Designing a nanobody against acylphosphatase

The target is an acylphosphatase from Bacillota, a small enzyme that hydrolyzes acyl phosphates.

Target sequence: MVLRYHMLVSGLVQGVGFRYFVWQNALRLHLTGWVKNLDSGDVELEAEGPADQLDTFIKQVEKGSRFSRVEFVKVDAIEPTHSHSFEILN

The binder is a nanobody, numbered sequentially along its chain.

Starting sequence: QVQLVESGGGLVQAGGSLRLSCAASGFTGSIIQNAWYRQAPGKEREWVAAIRTSTGKKKYADSVKGRFTISRDNAKNTVYLQMNSLKPEDTAVYYCYVAASTTYWGQGTQVTVSA

This is the structural model for those sequences.
Amino acid sequence: MVLRYHMLVSGLVQGVGFRYFVWQNALRLHLTGWVKNLDSGDVELEAEGPADQLDTFIKQVEKGSRFSRVEFVKVDAIEPTHSHSFEILN
Amino acid sequence: QVQLVESGGGLVQAGGSLRLSCAASGFTGSIIQNAWYRQAPGKEREWVAAIRTSTGKKKYADSVKGRFTISRDNAKNTVYLQMNSLKPEDTAVYYCYVAASTTYWGQGTQVTVSA
């Protein structure tokens, strides 16, 4: 079953290669969606794909990249959009 | 069928405490995250606190940090919000929220804090 999550990531997550980390993991797991920085300092993303791959992806986002420090990942389930790529939006 | 049953709301004087509960049943998949939202009269619904089921990590809105505690009893599939040092500005309808295969909302429970 295809699911889609909206995620808001707080912590030390901007200016540390975090969006690239998210993008790499999404591609590895064959997920689609997007990731972007917010003016608040949070990173916002949406990811879509099979439930098992999404579960793995959320855990990877929570671990974060080598130079990031993820404090919390707020997760919301949303309607799939049937997207075809994963993009860094800003 | 999925049910979220909230309880524990009521009227309390400023400085007092309440404990909200949200019992979840009928889920066939995993619950990813539990949260509490609130909506005061004339205001938009705002996020209050969340807990990740897999890690137990918690986060709070700045307005409630140090006063509210979110927790989860995995065996009972129930999430709690312990509200201490209540203020009149905490007056709102409090909603249980679950992220799973889709989003689920409770019906809301009224919390009223008198001066």

The site spans the target's strand residues L3, Y5, S10 and E71 to A77, loop residue V70, and helix residues D55, I58, K59 and E62. At the start, the binder's CDR1 meets the middle of the E71 to A77 stretch, CDR2 reaches target F72 and E62, and CDR3 lies by target Y5, D76 and A77. All structures and outcomes here are computed predictions, not laboratory measurements. Each mutant is built on, and compared with, the current lead, initially the starting design.

What does R52S+K57F do in CDR2? It is predicted to be strongly deleterious. Binder R52 forms a salt bridge with target E62, while K57 only grazes target V70, E71 and F72. The mutant cannot be placed reliably, and either replacement could be responsible.

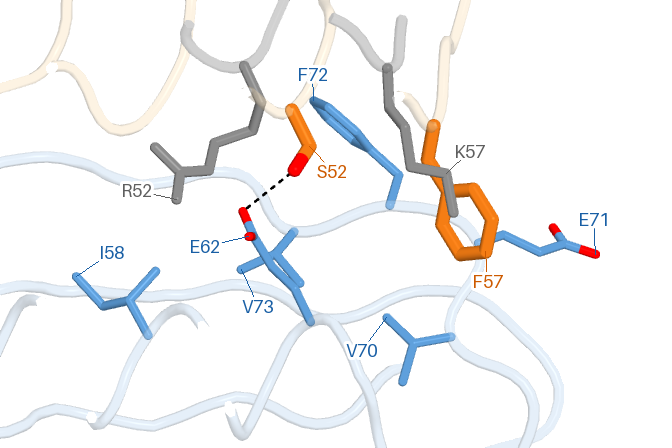
R52S+K57F near target E62 and F72, with old side chains gray, new ones orange and target residues blue. These views use one predicted model apiece and draw its polar contacts as dashes; the text follows the consensus of the predictions, so the two can differ.

How does T102G fare in CDR3? It is predicted to be neutral. Threonine and glycine both just brush target A77, suggesting that this side chain contributes little.

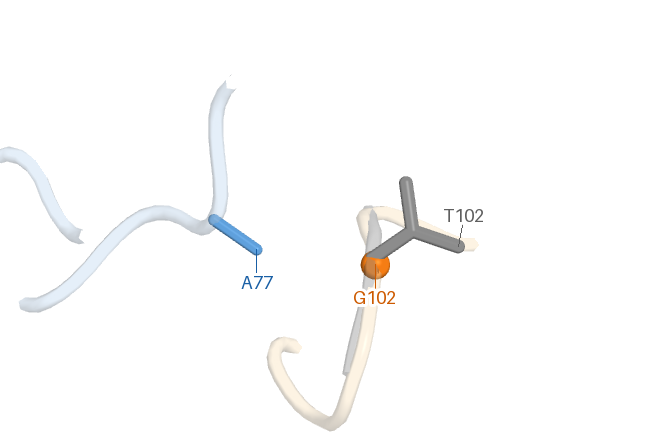
T102G beside target A77.

What comes of Q33R+T102Y+T103N? The prediction is strongly deleterious, with no trustworthy pose. In CDR1, Q33 hydrogen-bonds to the backbone of target V73 and V75, while CDR3's T103 bonds to that of target A77. Arginine may fit the glutamine's place poorly, especially beside positive target K74, but the replacements are not separated here.

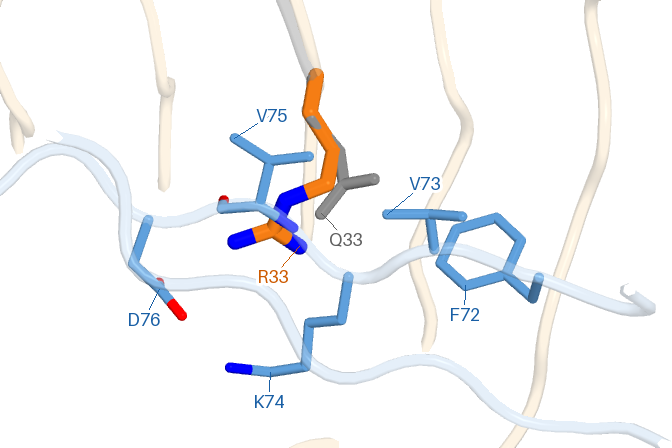
Q33R, laid onto the earlier pose, near target V73, K74 and V75.

What about S30R+K58T+A99V, spread over the CDRs? This mutant is predicted to be beneficial and becomes the current lead. Where alanine hardly reached the target, V99 rests against its Y5, V75 and D76, plausibly filling spare room. R30, previously a serine without steady contact, approaches the like charge of target K59, and position 58 still skims target F72. Binder S54 gains a hydrogen bond to target E62, while T103 trades its bond to target A77 for packing. Credit belongs to the combination.

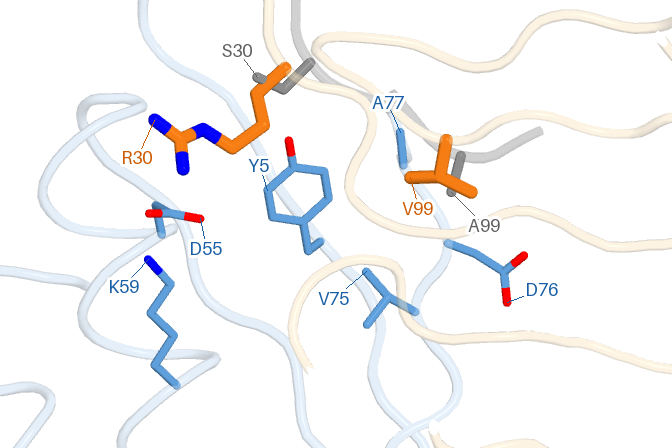
A99V and S30R near target Y5, K59 and V75.

Where does Q33R+R52P+S54K take the design? It is predicted to be severely deleterious, leaving no dependable pose. It removes the glutamine that bonds to the target's backbone, along with the R52 and S54 side chains that engage target E62. Proline may also distort CDR2.

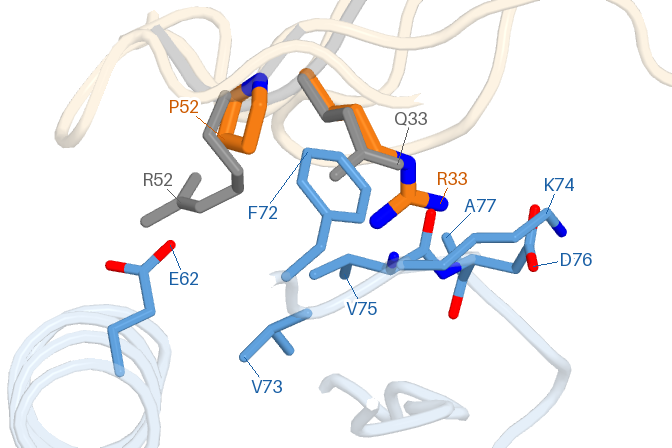
Q33R and R52P, laid onto the earlier pose, near target E62, V73 and V75.

Does A50F in CDR2 change matters? The predicted effect is neutral. The ring keeps alanine's contact with target F72 and adds target K74, but binder K57 and K59 lose hydrogen bonds to target V70 and S10, respectively. Gain and loss may cancel.

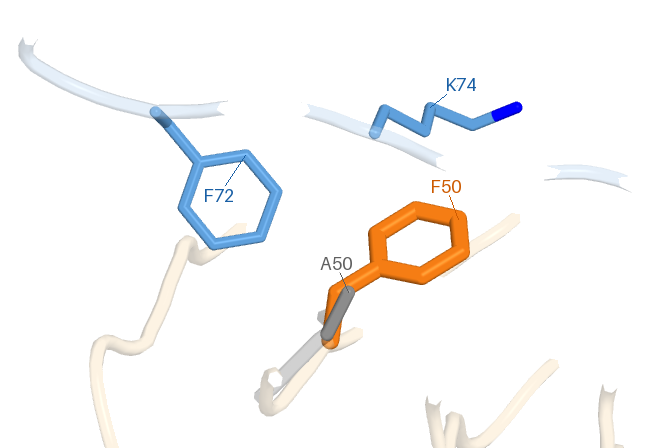
A50F beside target F72 and K74.

How does A50L+S54A+S101G compare? It is predicted to be deleterious. L50 still meets target F72, but A54 cannot hydrogen-bond to target E62, and G101 loosens the contact with target L3. Binder Q33 also loses its bond to the backbone of target V73. Any of these losses could contribute.

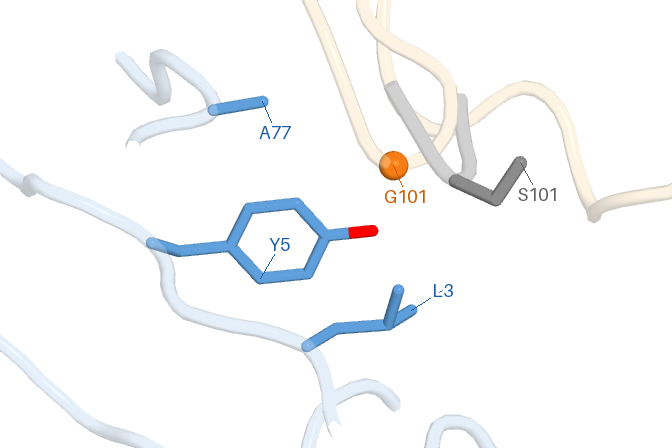
S101G near target L3, Y5 and A77.

And K57R? This CDR2 replacement is predicted to be neutral. Arginine preserves the positive charge and the hydrogen bond to target V70's backbone, and giving up lysine's packing against target F72 appears to cost little.

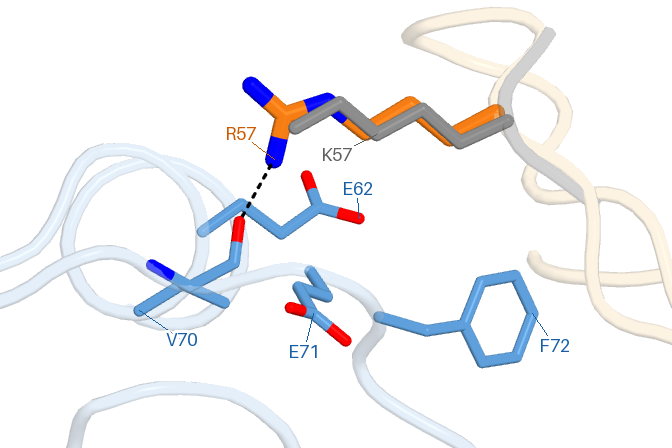
K57R near target V70 and F72.

What happens with R52Y+K59W+Y97L? A strongly deleterious effect is predicted, and no convincing pose emerges. The replaced side chains supplied the salt bridge to target E62 and hydrogen bonds to target S10 and D76. Losing these polar links together, while adding aromatic bulk to CDR2, may be too much.

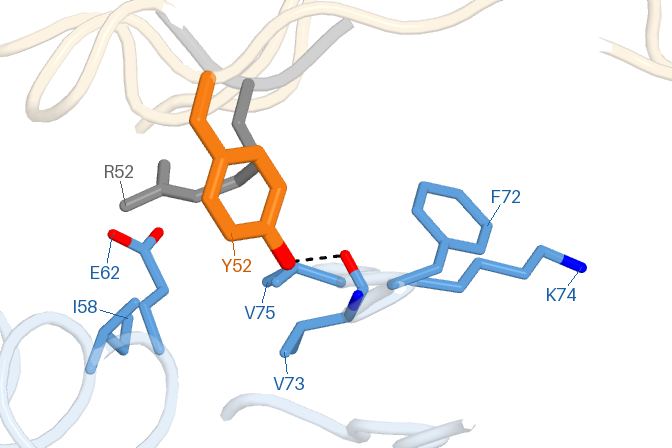
R52Y near target E62 and F72.

What is the effect of I32T+V99I? It is predicted to be highly deleterious, with the binder's placement uncertain. I32 and V99 both lie against target Y5 and V75. Threonine could weaken this hydrophobic cluster, or isoleucine could crowd it.

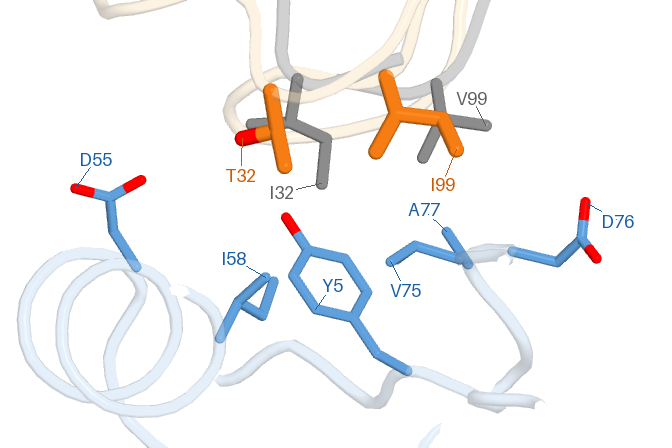
I32T and V99I around target Y5 and V75.

Does T58A make a difference in CDR2? The prediction is neutral. Either side chain makes only glancing contact with target F72, so this position seems peripheral. Binder V99 picks up contact with target A77, to no evident advantage.

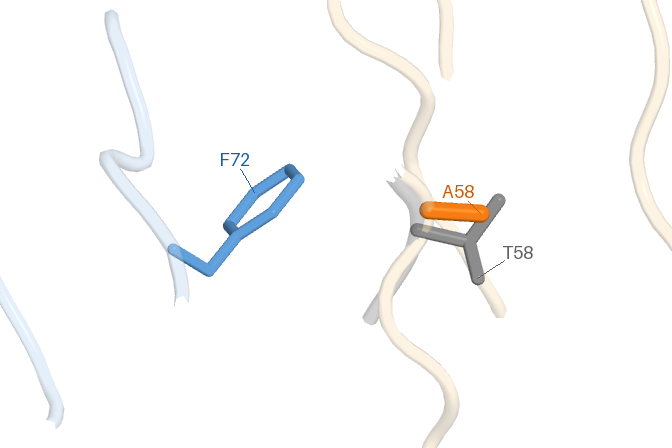
T58A beside target F72.

How about A50F+R52G+T55V, all in CDR2? Together they are predicted to be deleterious. F50 again reaches target K74 and V55 leans against target E62, but G52 has no steady contact, and binder K59 loses its bond to target S10. Since A50F alone is neutral, a plausible cause is giving the E62 carboxylate a hydrophobic neighbor while removing its charged partner.

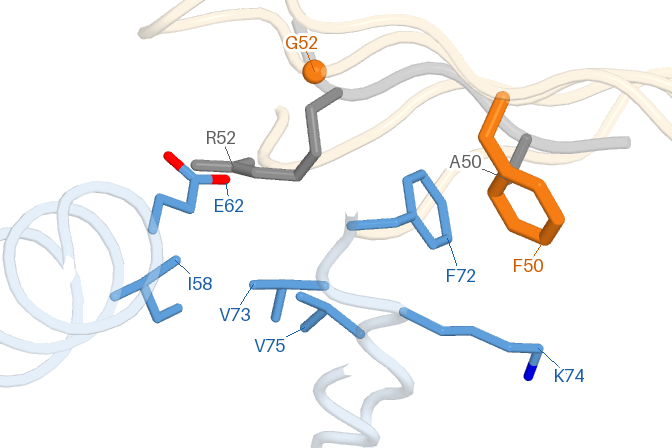
R52G and A50F near target E62, F72 and K74.

What does T103N do by itself? It is predicted to be strongly beneficial, and the current lead adopts it. Threonine only rests against target A77, whereas asparagine keeps that contact and hydrogen-bonds to the backbone, probably because its amide reaches farther. Binder R30's approach to target K59 also drops away. The earlier mutant containing T103N thus probably suffered from its other replacements or its background.

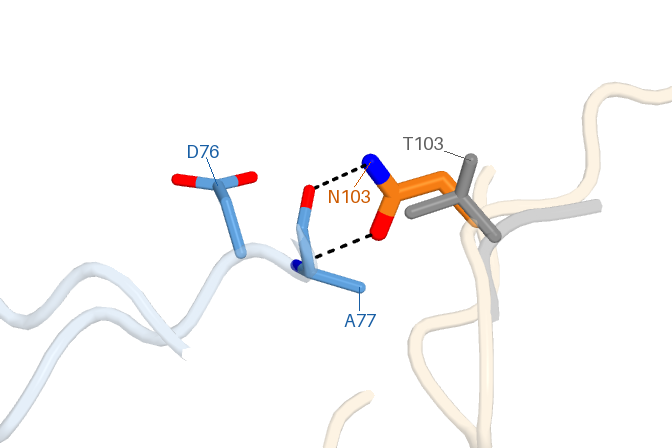
T103N beside target D76 and A77.

What follows from R52S+S101D? The pair is predicted to be beneficial and joins the current lead. S52 swaps the salt bridge to target E62 for a hydrogen bond, while D101 touches target L3 more lightly than serine did. Binder T55 now presses against target E62, and I32 gains contact with target Y5 and I58. The smaller serine may let the binder settle closer, though neither replacement is tested alone. R52S evidently can be accommodated, so its earlier outcome may reflect K57F or the different background.

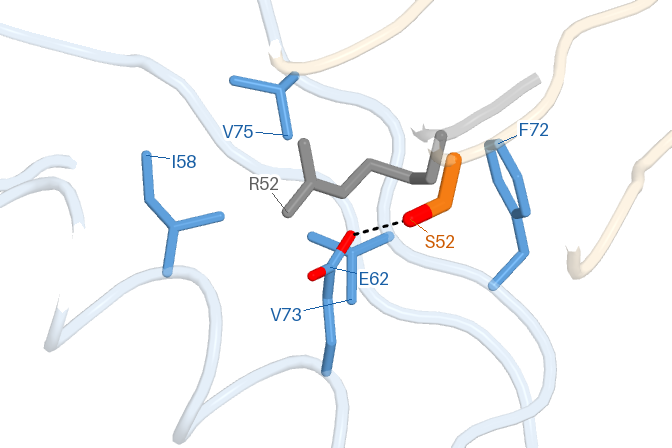
R52S near target I58, E62 and F72.

How does T55S+V99T+T102G turn out? It is predicted to be neutral. T99 keeps valine's contacts and adds a hydrogen bond to target V75's backbone, but S55 draws back from target E62 and binder I32 loses target Y5. G102 still just brushes target A77. The changes may offset one another.

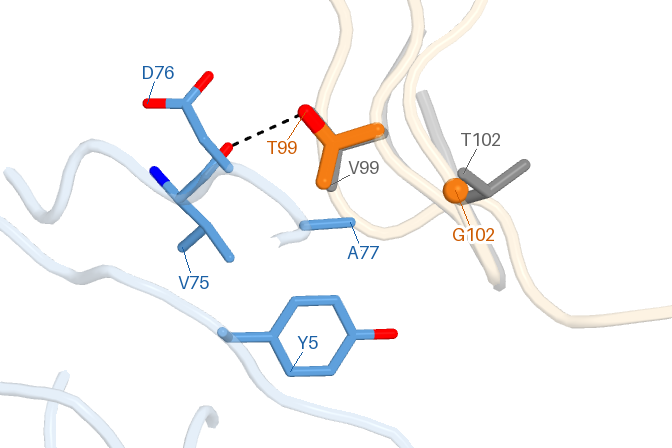
V99T and T102G near target Y5, V75 and A77.

What results from Q33M+S54G+A100P? This mutant is predicted to be strongly deleterious. M33 lies against target F72, K74 and V75 but cannot supply glutamine's hydrogen bonds to the backbone, and G54 gives up the bond to target E62. P100 retains the backbone bond to target Y5, although binder V99 loses contact with that ring. Packing seems a poor substitute for the missing polar links.

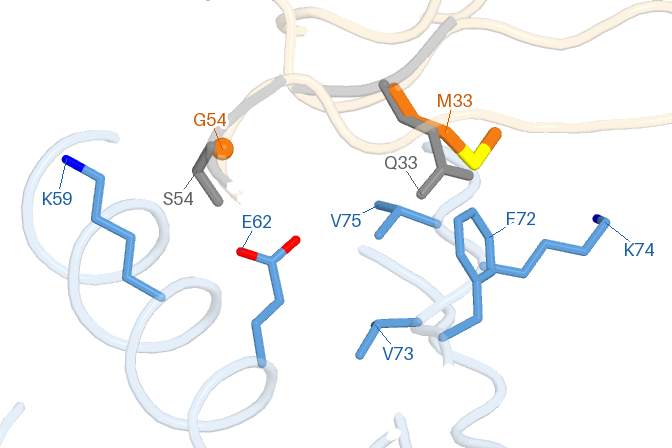
Q33M and S54G near target E62, V73 and V75.

What of G29Y+A100S+T102G? Its predicted effect is neutral. In CDR1, Y29 reaches target L3 and A51 and bonds to A51's backbone, where glycine had no steady contact. S100 keeps the backbone bond to target Y5, G102 stays marginal, and binder Q33 loses packing against target V75. The contacts do not clearly explain why the added reach brings no gain.

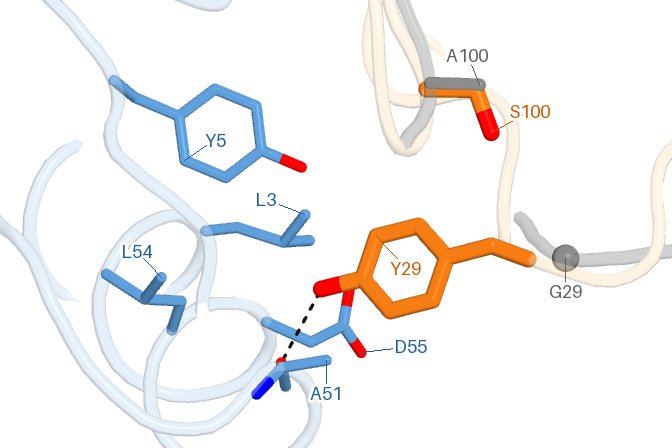
G29Y and A100S near target L3, Y5 and A51.

The best design overall carries S30R+R52S+K58T+A99V+S101D+T103N. It is predicted to be far better than the start, with a confidently modelled interface in which R30 forms a salt bridge with target D55, though it again sits near target K59.

Final sequence: QVQLVESGGGLVQAGGSLRLSCAASGFTGRIIQNAWYRQAPGKEREWVAAISTSTGKTKYADSVKGRFTISRDNAKNTVYLQMNSLKPEDTAVYYCYVVADTNYWGQGTQVTVSA

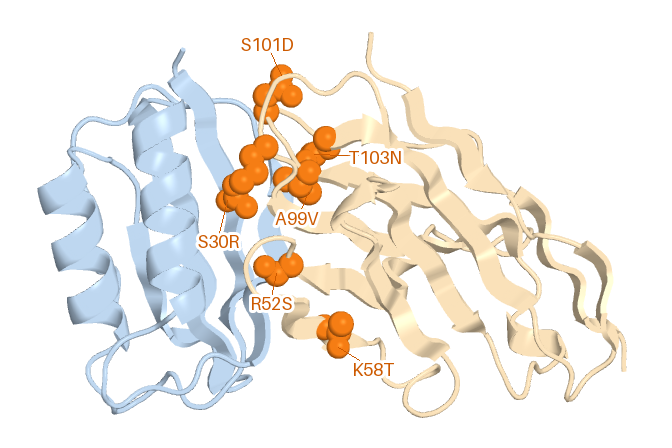
The final complex, with the target pale blue, the binder pale orange and side chains that differ from the start as orange spheres.

What, then, does this target want? The predictions favor amide side chains that bond to its strand backbone: binder Q33 for target V73 and V75, and N103 for target A77, the clearest single gain. Against target Y5 and V75 they favor isoleucine at binder position 32 and a compact branched residue, valine or threonine, at 99. Target E62 suits hydrogen-bond donors such as binder S52 and S54, with no salt bridge required. The binder's Y37 and W47 at target K74, Y97 at target D76, and A100's backbone at target Y5 complete the core of the modelled interface.

Binder positions 58 and 102 tolerate smaller residues, 57 accepts lysine or arginine, and extra bulk at 29 or 50 brings no predicted gain. The predictions argue against replacing Q33, stripping target E62 of its polar partners, or combining I32T with V99I, although each warning rests on mutants with several replacements.